# Substitutions in a minibinder against a Caballeronia hypogeia porin

The target is an outer membrane porin from Caballeronia hypogeia.

Target sequence: MNYAIGGFGIAAAYNETKYAALNDGHDGIRNFGGGVSQTIGDVFLNALYTNTRNTLSGGVVQAIQVGALYTFMPDIRFGANYQFMLGNAQLSHNRAQQVTGAAQYLLSKRTTLYAEAVYQWTGGDVEGGHNAWINGAAQSSTTHQVIGRLGLQTSF

Starting binder sequence: GEKTLFIDLFIVADDDGNLSIALAIKIEDDDDDSEFFSLFGDDIDSAYDLFYAQRIQFNFMFPDDDDDFFDEDNPLFLAYKDSRNSIFFNQ

Here is the predicted structure of the unmutated complex.
Amino acid sequence: MNYAIGGFGIAAAYNETKYAALNDGHDGIRNFGGGVSQTIGDVFLNALYTNTRNTLSGGVVQAIQVGALYTFMPDIRFGANYQFMLGNAQLSHNRAQQVTGAAQYLLSKRTTLYAEAVYQWTGGDVEGGHNAWINGAAQSSTTHQVIGRLGLQTSF
Amino acid sequence: GEKTLFIDLFIVADDDGNLSIALAIKIEDDDDDSEFFSLFGDDIDSAYDLFYAQRIQFNFMFPDDDDDFFDEDNPLFLAYKDSRNSIFFNQ
């Protein structure tokens, strides 16, 4: 039935969170963005734009993200994602590109296996001030960084 | 309650030949009892950070329902808020 709506999605969002540590609670992080999606058979495509501002510092990050999810079989899915992120002058024009590939296998209704690879490469105006830093990792000593993950989730 | 076990093996590398390995093990309980363990790495916080940050990315790429992709519980919103990119805001 879901496909009677044409498989198209669109959204926009705005959020602002103020923090006591930022100008006595008057400043914080403002986020807004929007995205579109389209399902075509077993492929789910998406694209998103986001804009994040630290209202105290004036730093702004713009990000574009595109992704695809392919359902190869009911228990096997493959995902791919590309991100481009650009900071403004306040952020020394730091920029990052990141690609992610992942696979999910539903071994049973209680057990899922998964694998992931993430590659980020970066640039910016300040030499040594934009080494790669994939979320959750220690910052790279270069402008390139790779994460691999193999994992299992099971309920009992 | 029902428990969920996660086992994640991470490899992190750069092109200078630096390599690190982390193993994160977490047990969640739907009755609020959760435990987090690390078997490798210098401290549990490093494995914890990898586990959660990459879990957000994975959930974003593999949503349970296509029409939930853009709602307020969508991982895009969480990933955006928590650590959009460490190189921008974790100086």

All structures and binding outcomes described here come from computation, not from experiment.

## Trial 1

Introducing F6Q + V12T + D15H + L76Y into the starting binder sharply lowers its predicted affinity. On the binder's first strand, Gln6 only grazes the target's Gln153, which Phe6 packs against, and Thr12 keeps Ile147 but loses Gln145. In the following loop, His15 lacks the hydrogen bond from Asp15 to the target's Thr142. Tyr76, in the second helix, newly reaches the target's Ala13, apparently too little to compensate. The starting design remains the incumbent.

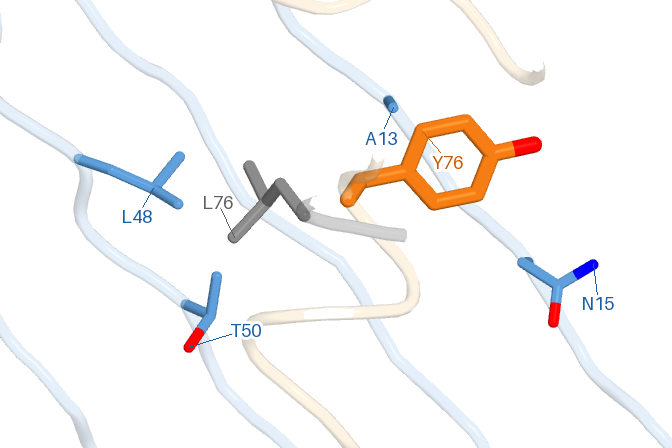
L76Y beside the target's Ala13, Asn15, Leu48 and Thr50, with the old side chain gray, the new one orange and target residues blue. In every panel, a dashed line is a polar contact in that particular model; a bond that most other predictions lack is treated as absent in the text.

## Trial 2

If F58M + D73I is applied, binding is expected to stay about flat. In the binder's first helix, Met58 keeps the target's Tyr114 and trades Gln104 for Ala102 and Glu116, suggesting that a flexible hydrophobic side chain can replace the ring. Ile73 adds packing on the target's Leu48, while binder Arg55 and Arg84 lose hydrogen bonds. The incumbent stands.

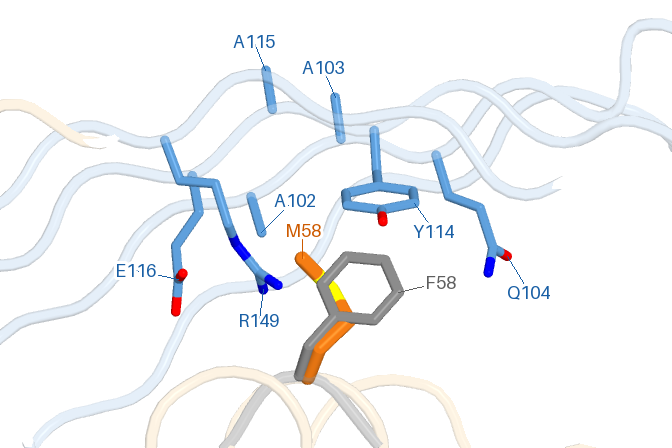
F58M among the target's Ala102, Gln104, Tyr114 and Glu116.

## Trial 3

S46Q + K81Q + R84Q + I87N appears to help predicted binding. Binder Gln46 reaches further than serine, packing on the target's Ala137 and hydrogen-bonding to the Ala138 backbone. In the second helix, Gln81 replaces an unengaged lysine, packs on the target's Thr50 and Ala63, and bonds to Gln65 and Gln83.

Binder Gln84 gives up arginine's bond to the target's Gln65 for bonds to Gln98 and the Asn135 backbone, plus packing on Met85. Asn87 exchanges isoleucine's contact with the target's Thr122 for a bond to the Trp133 backbone. Amides both donate and accept hydrogen bonds, which plausibly suits this exposed loop backbone, although no substitution is tested alone. This design becomes the incumbent.

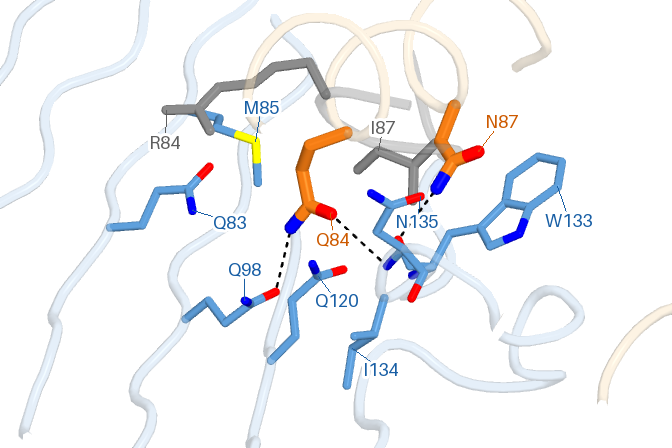
R84Q + I87N near the target's Met85, Gln98, Trp133 and Asn135.

## Trial 4

With D49Q + P63R applied, predicted binding is roughly maintained. Binder Gln49 packs on the target's Gly136 just as aspartate does. Arg63, in the loop between the helices, loses proline's backbone hydrogen bond to the target's Arg77, but the neighboring binder Asp64 forms a salt bridge with that arginine, perhaps offsetting the loss. Neither substitution is retained.

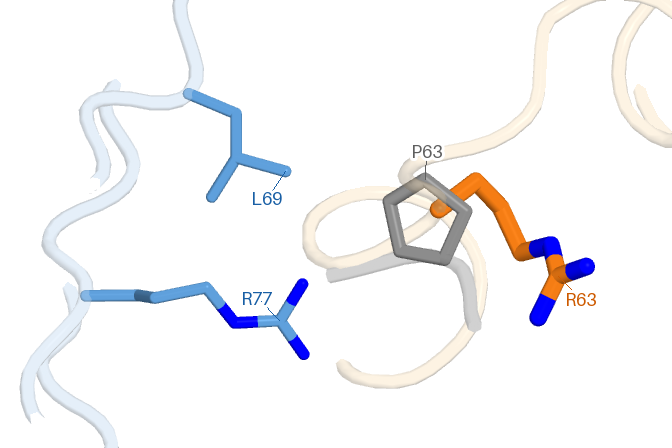
P63R with the target's Leu69 and Arg77.

## Trial 5

Introducing N74L + Q91N raises the binder's predicted affinity. Asn74, in the second helix, has no stable target contact, whereas Leu74 packs on the target's Leu48, a favorable hydrophobic pairing. At the binder's C-terminus, Asn91 only brushes the target's His130, and Gln91 is also loosely engaged. Binder Phe62 and Tyr80 gain backbone hydrogen bonds to the target's Arg77 and Asn135, respectively. The leucine is a plausible contributor, but its effect is not isolated. Both substitutions enter the new incumbent.

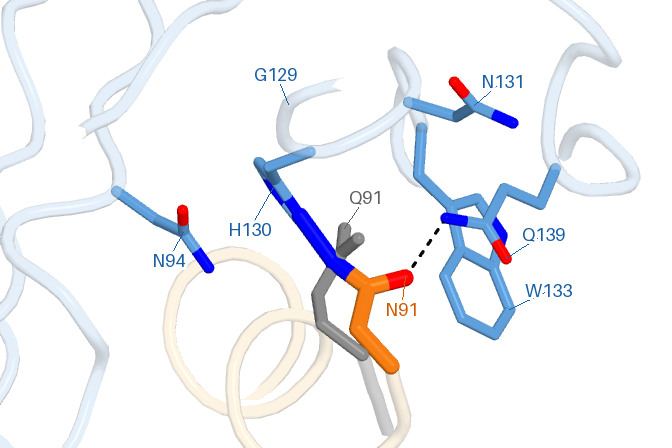
Q91N near the target's Asn94, His130, Trp133 and Gln139.

## Trial 6

If Q81Y + D82W + Q84R + N87K is applied, binding is expected to go down. Within the binder's second helix, Trp82 leaves the target's Asn31 and takes over Thr50 and Ala63 from position 81, while Tyr81 lies against Asn135. Arg84 and Lys87 lose the amides' hydrogen bonds to the backbone of the target's Trp133–Asn135 loop. Weaker anchoring of that loop may explain the decline, and the incumbent is kept.

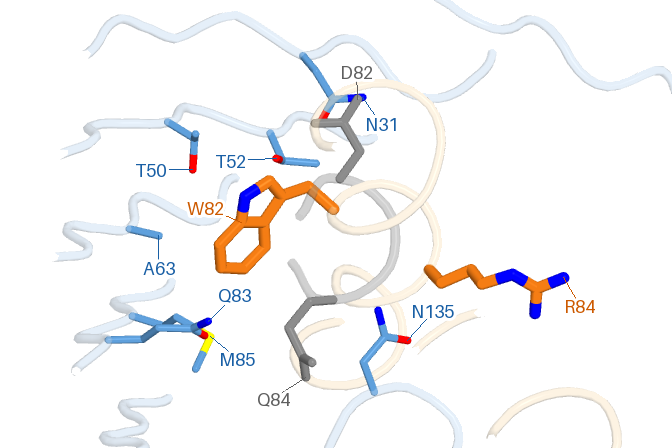
D82W + Q84R with the target's Asn31, Thr50, Ala63, Met85 and Asn135.

## Trial 7

N85Y + N87F appears to hurt predicted binding. Binder Asn85 hydrogen-bonds to the target's Thr50 and Thr52, and Tyr85 keeps the Thr50 bond but not the other. Phe87 packs widely, including on the target's Asn94, Arg95 and His130, and bonds to Trp133 through its backbone instead of its side chain. The contacts do not readily explain the decline, though the larger rings may fit less well than compact amides. The incumbent stays.

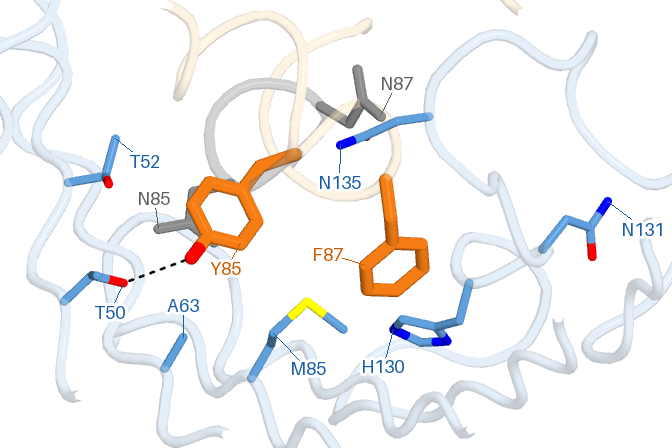
N85Y + N87F among the target's Thr50, Thr52, Met85, His130 and Asn135.

## Trial 8

With D82S + S83T applied, modelled binding is essentially unchanged. Binder Ser82 adds a hydrogen bond to the target's Asn31, which aspartate only packs against. Thr83 makes the opposite exchange, packing on the target's Asn135 where serine forms a hydrogen bond. These modest changes may cancel, and neither is carried forward.

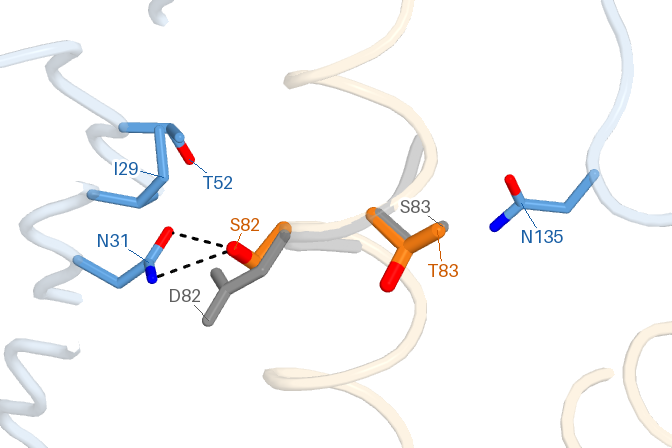
D82S + S83T near the target's Ile29, Asn31, Thr52 and Asn135.

## Trial 9

Introducing D14T + F88L lowers predicted affinity. Asp14, at the end of the binder's first strand, hydrogen-bonds to the target's Ser141, while Thr14 holds no lasting contact. Nearby, binder Asp16 and Asn18 release the target's Thr142 and Ser141. The smaller Leu88 keeps the target's Val61 and Met85 and gains a backbone bond to Asn94, but no longer reaches Ala96 or His130. Either site could be responsible, and the incumbent is unchanged.

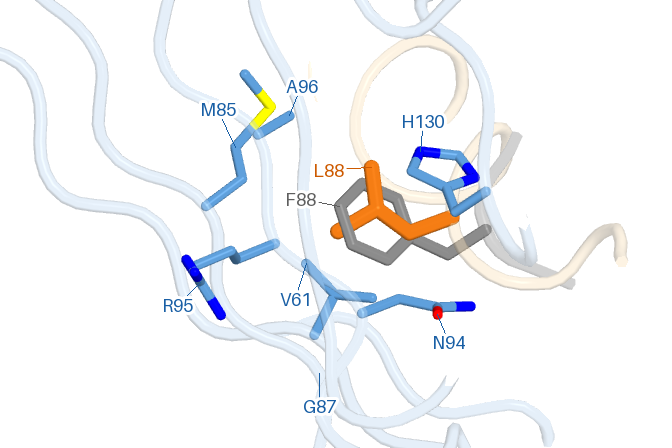
F88L among the target's Val61, Met85, Asn94, Ala96 and His130.

## Trial 10

If F6S + D14H + D49H + N87V is applied, binding is expected to fall steeply. Binder Ser6 replaces aromatic packing on the target's Gln153 with a hydrogen bond. His14 packs on the target's Ser140 instead of bonding to Ser141, and binder Asp15 and Asn18 also lose their bonds to that loop. His49 preserves contact with the target's Gly136, while Val87 has no side-chain group to bond with the Trp133 backbone.

As in trial 1, a large decline accompanies both removal of Phe6 and disruption of the binder's 14–18 turn, so their roles cannot be separated. The incumbent stands.

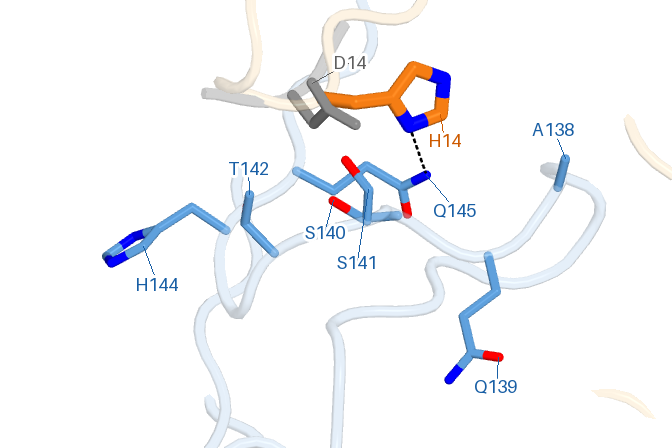
D14H beside the target's Ser140, Ser141, Thr142 and His144.

## Trial 11

L9V + F70W appears neutral for predicted binding. Binder Val9 retains leucine's backbone pairing with the target's Leu150, which needs no particular side-chain contact. Trp70 keeps the target's Asn2, Gly9 and Ala11, loses Ile10, and extends to Gly35, Val36 and Ser37, hydrogen-bonding to the serine. These small residues seem to leave room for a larger ring. Binder Leu74 loses the target's Leu48, however, and the pair is not adopted.

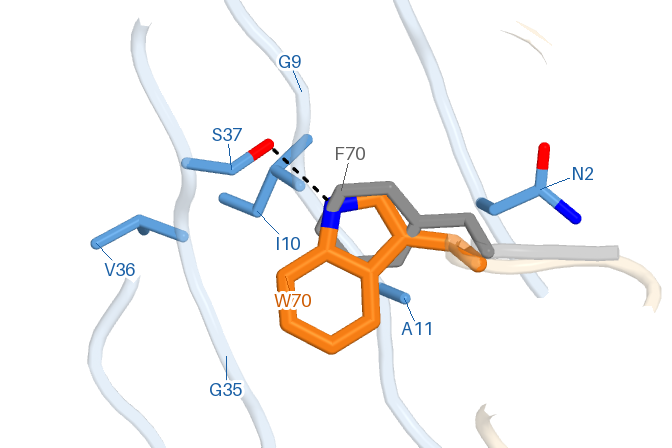
F70W against the target's Asn2, Gly9, Ala11, Gly35 and Ser37.

## Trial 12

With I7Q + F58W + Q84Y + N85W applied, predicted binding is reduced. Binder Gln7 preserves backbone pairing with the target's Leu152, and Trp58 touches the same residues as phenylalanine. Tyr84, however, only packs on the target's Asn135, without glutamine's hydrogen bonds, and Trp85 abandons Thr50 and Thr52 for Met85. These lost polar contacts are a likely cause, and the incumbent is retained.

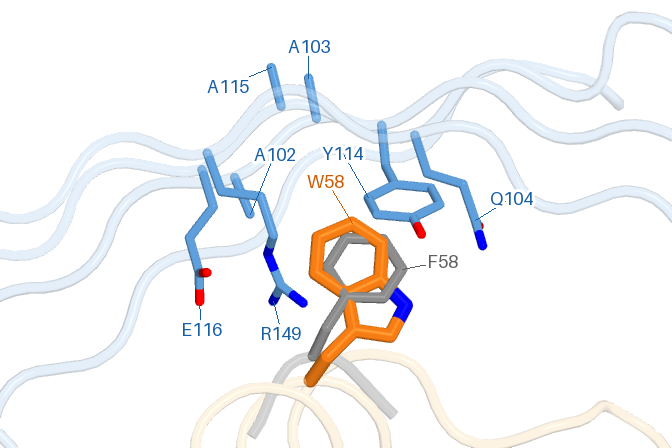
F58W among the target's Ala102, Gln104, Tyr114 and Arg149.

## Trial 13

Introducing D49E + Q81N lowers the binder's predicted affinity. Both substitutions keep the functional group and change its reach. The longer Glu49 nearly loses contact with the target's Gly136, while the shorter Asn81 hydrogen-bonds to Thr50 but gives up packing on Thr50 and Ala63. Binder Gln57, Phe60 and Phe62 also lose interactions. Side-chain length may therefore matter at one or both sites. The incumbent stays.

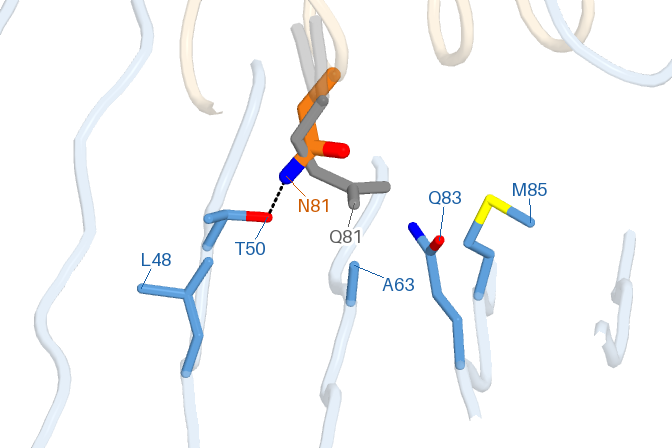
Q81N near the target's Thr50, Ala63 and Gln83.

## Trial 14

If Q54T + Q84W is applied, binding is expected to go down. In the binder's first helix, Gln54 links the target's Asn135 and Arg149 through hydrogen bonds, whereas Thr54 merely packs on Arg149. Trp84 adds packing on the target's Gln83 and Gln98 and still bonds to the Trp133 backbone, but not to Asn135. Both substitutions thus remove bonds to the target's Asn135, which may outweigh the extra packing. Neither is kept.

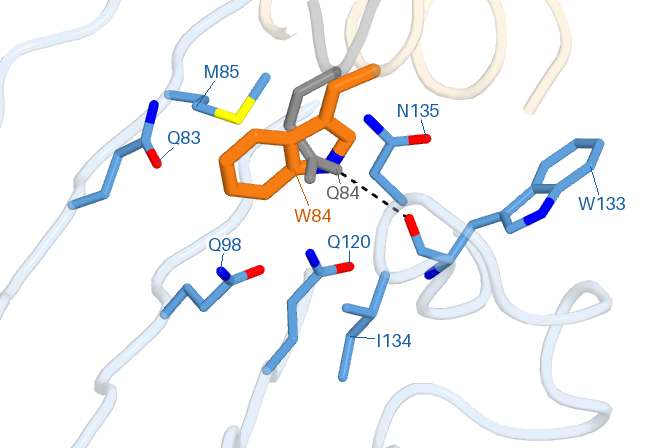
Q84W among the target's Gln83, Met85, Gln98, Trp133 and Asn135.

## Trial 15

P63V + F69H + D82L + F88R appears to leave predicted binding about level. Binder Val63 and His69 largely give up the packing that proline and phenylalanine make around the target's Phe44. Leu82 keeps the target's Asn31 and adds Thr52. Arg88 covers less of the target than phenylalanine, but retains Val61 and hydrogen-bonds to Asn94 and the Asn131 backbone. Binder Asp64 again forms a salt bridge with the target's Arg77. New polar contacts may balance the lost packing, and the incumbent stands.

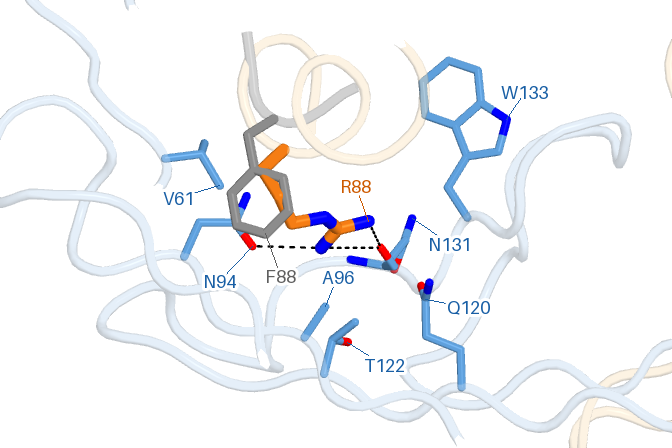
F88R with the target's Val61, Asn94, Ala96 and Asn131.

## Trial 16

With F70Y + Y80M applied, modelled binding is reduced. Binder Tyr70 shifts away from the target's Asn2, Gly9 and Ile10 toward Gly35, Val36 and Ser37, bonding to the Val36 backbone. Met80 scarcely meets the target's Asn135, losing tyrosine's packing and backbone hydrogen bond. Since Trp70 is tolerated in trial 11, position 80 is the likelier cause, although the tyrosine's shift may also contribute. The incumbent is unchanged.

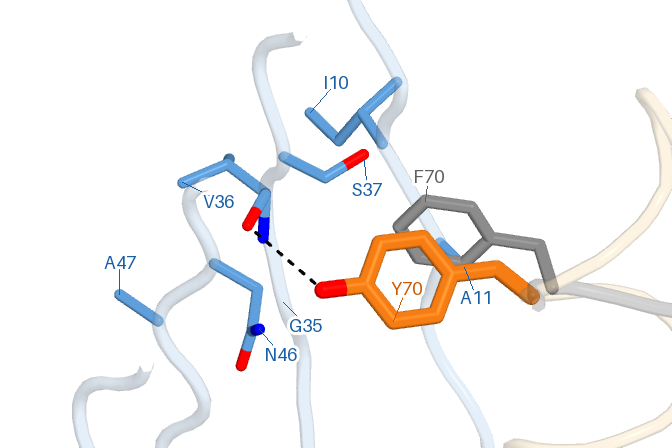
F70Y near the target's Ile10, Ala11, Gly35, Val36 and Ser37.

## Best design

The best design is that of trial 5, carrying S46Q + N74L + K81Q + R84Q + I87N + Q91N. It is predicted to bind better than the starting design, and its interface is modelled with confidence.

Final binder sequence: GEKTLFIDLFIVADDDGNLSIALAIKIEDDDDDSEFFSLFGDDIDQAYDLFYAQRIQFNFMFPDDDDDFFDEDLPLFLAYQDSQNSNFFNN

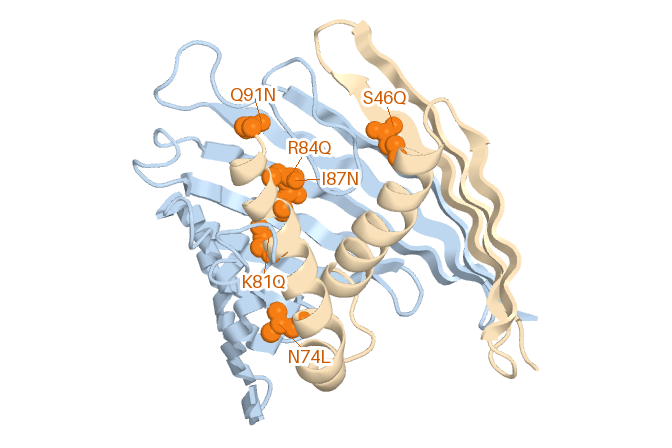
The final complex, with the target pale blue, the binder pale orange and the substituted side chains as orange spheres.

## What the predictions favor

Every trial combines substitutions, so preferences at single positions are inferences. The binder's first strand pairs backbone to backbone with the target's Val146–Phe156 strand, and binder Asp8 forms a salt bridge with the target's Arg149. Here the predictions favor keeping Phe6 against the target's Gln153, and Asp14 and Asp15 bonded to Ser141 and Thr142.

Against the target's Trp133–Ala138 loop, they favor neutral amides at binder positions 46, 54, 84 and 87, supported by Tyr80. Binder Gln81 and Asn85 suit the surface around the target's Thr50 and Thr52. Hydrophobic packing comes from binder Phe58, Met61, Phe62, Phe70, Leu74, Phe88 and Phe89. Methionine at 58, tryptophan at 70 and arginine at 88 appear tolerable, as does some variation at 63 and 82, without predicted gain.

The predictions argue against polar replacements for binder Phe6, loosening the 14–18 turn, and exchanging the amides at 81, 84, 85 and 87 for aromatic or positively charged side chains, even where this adds packing.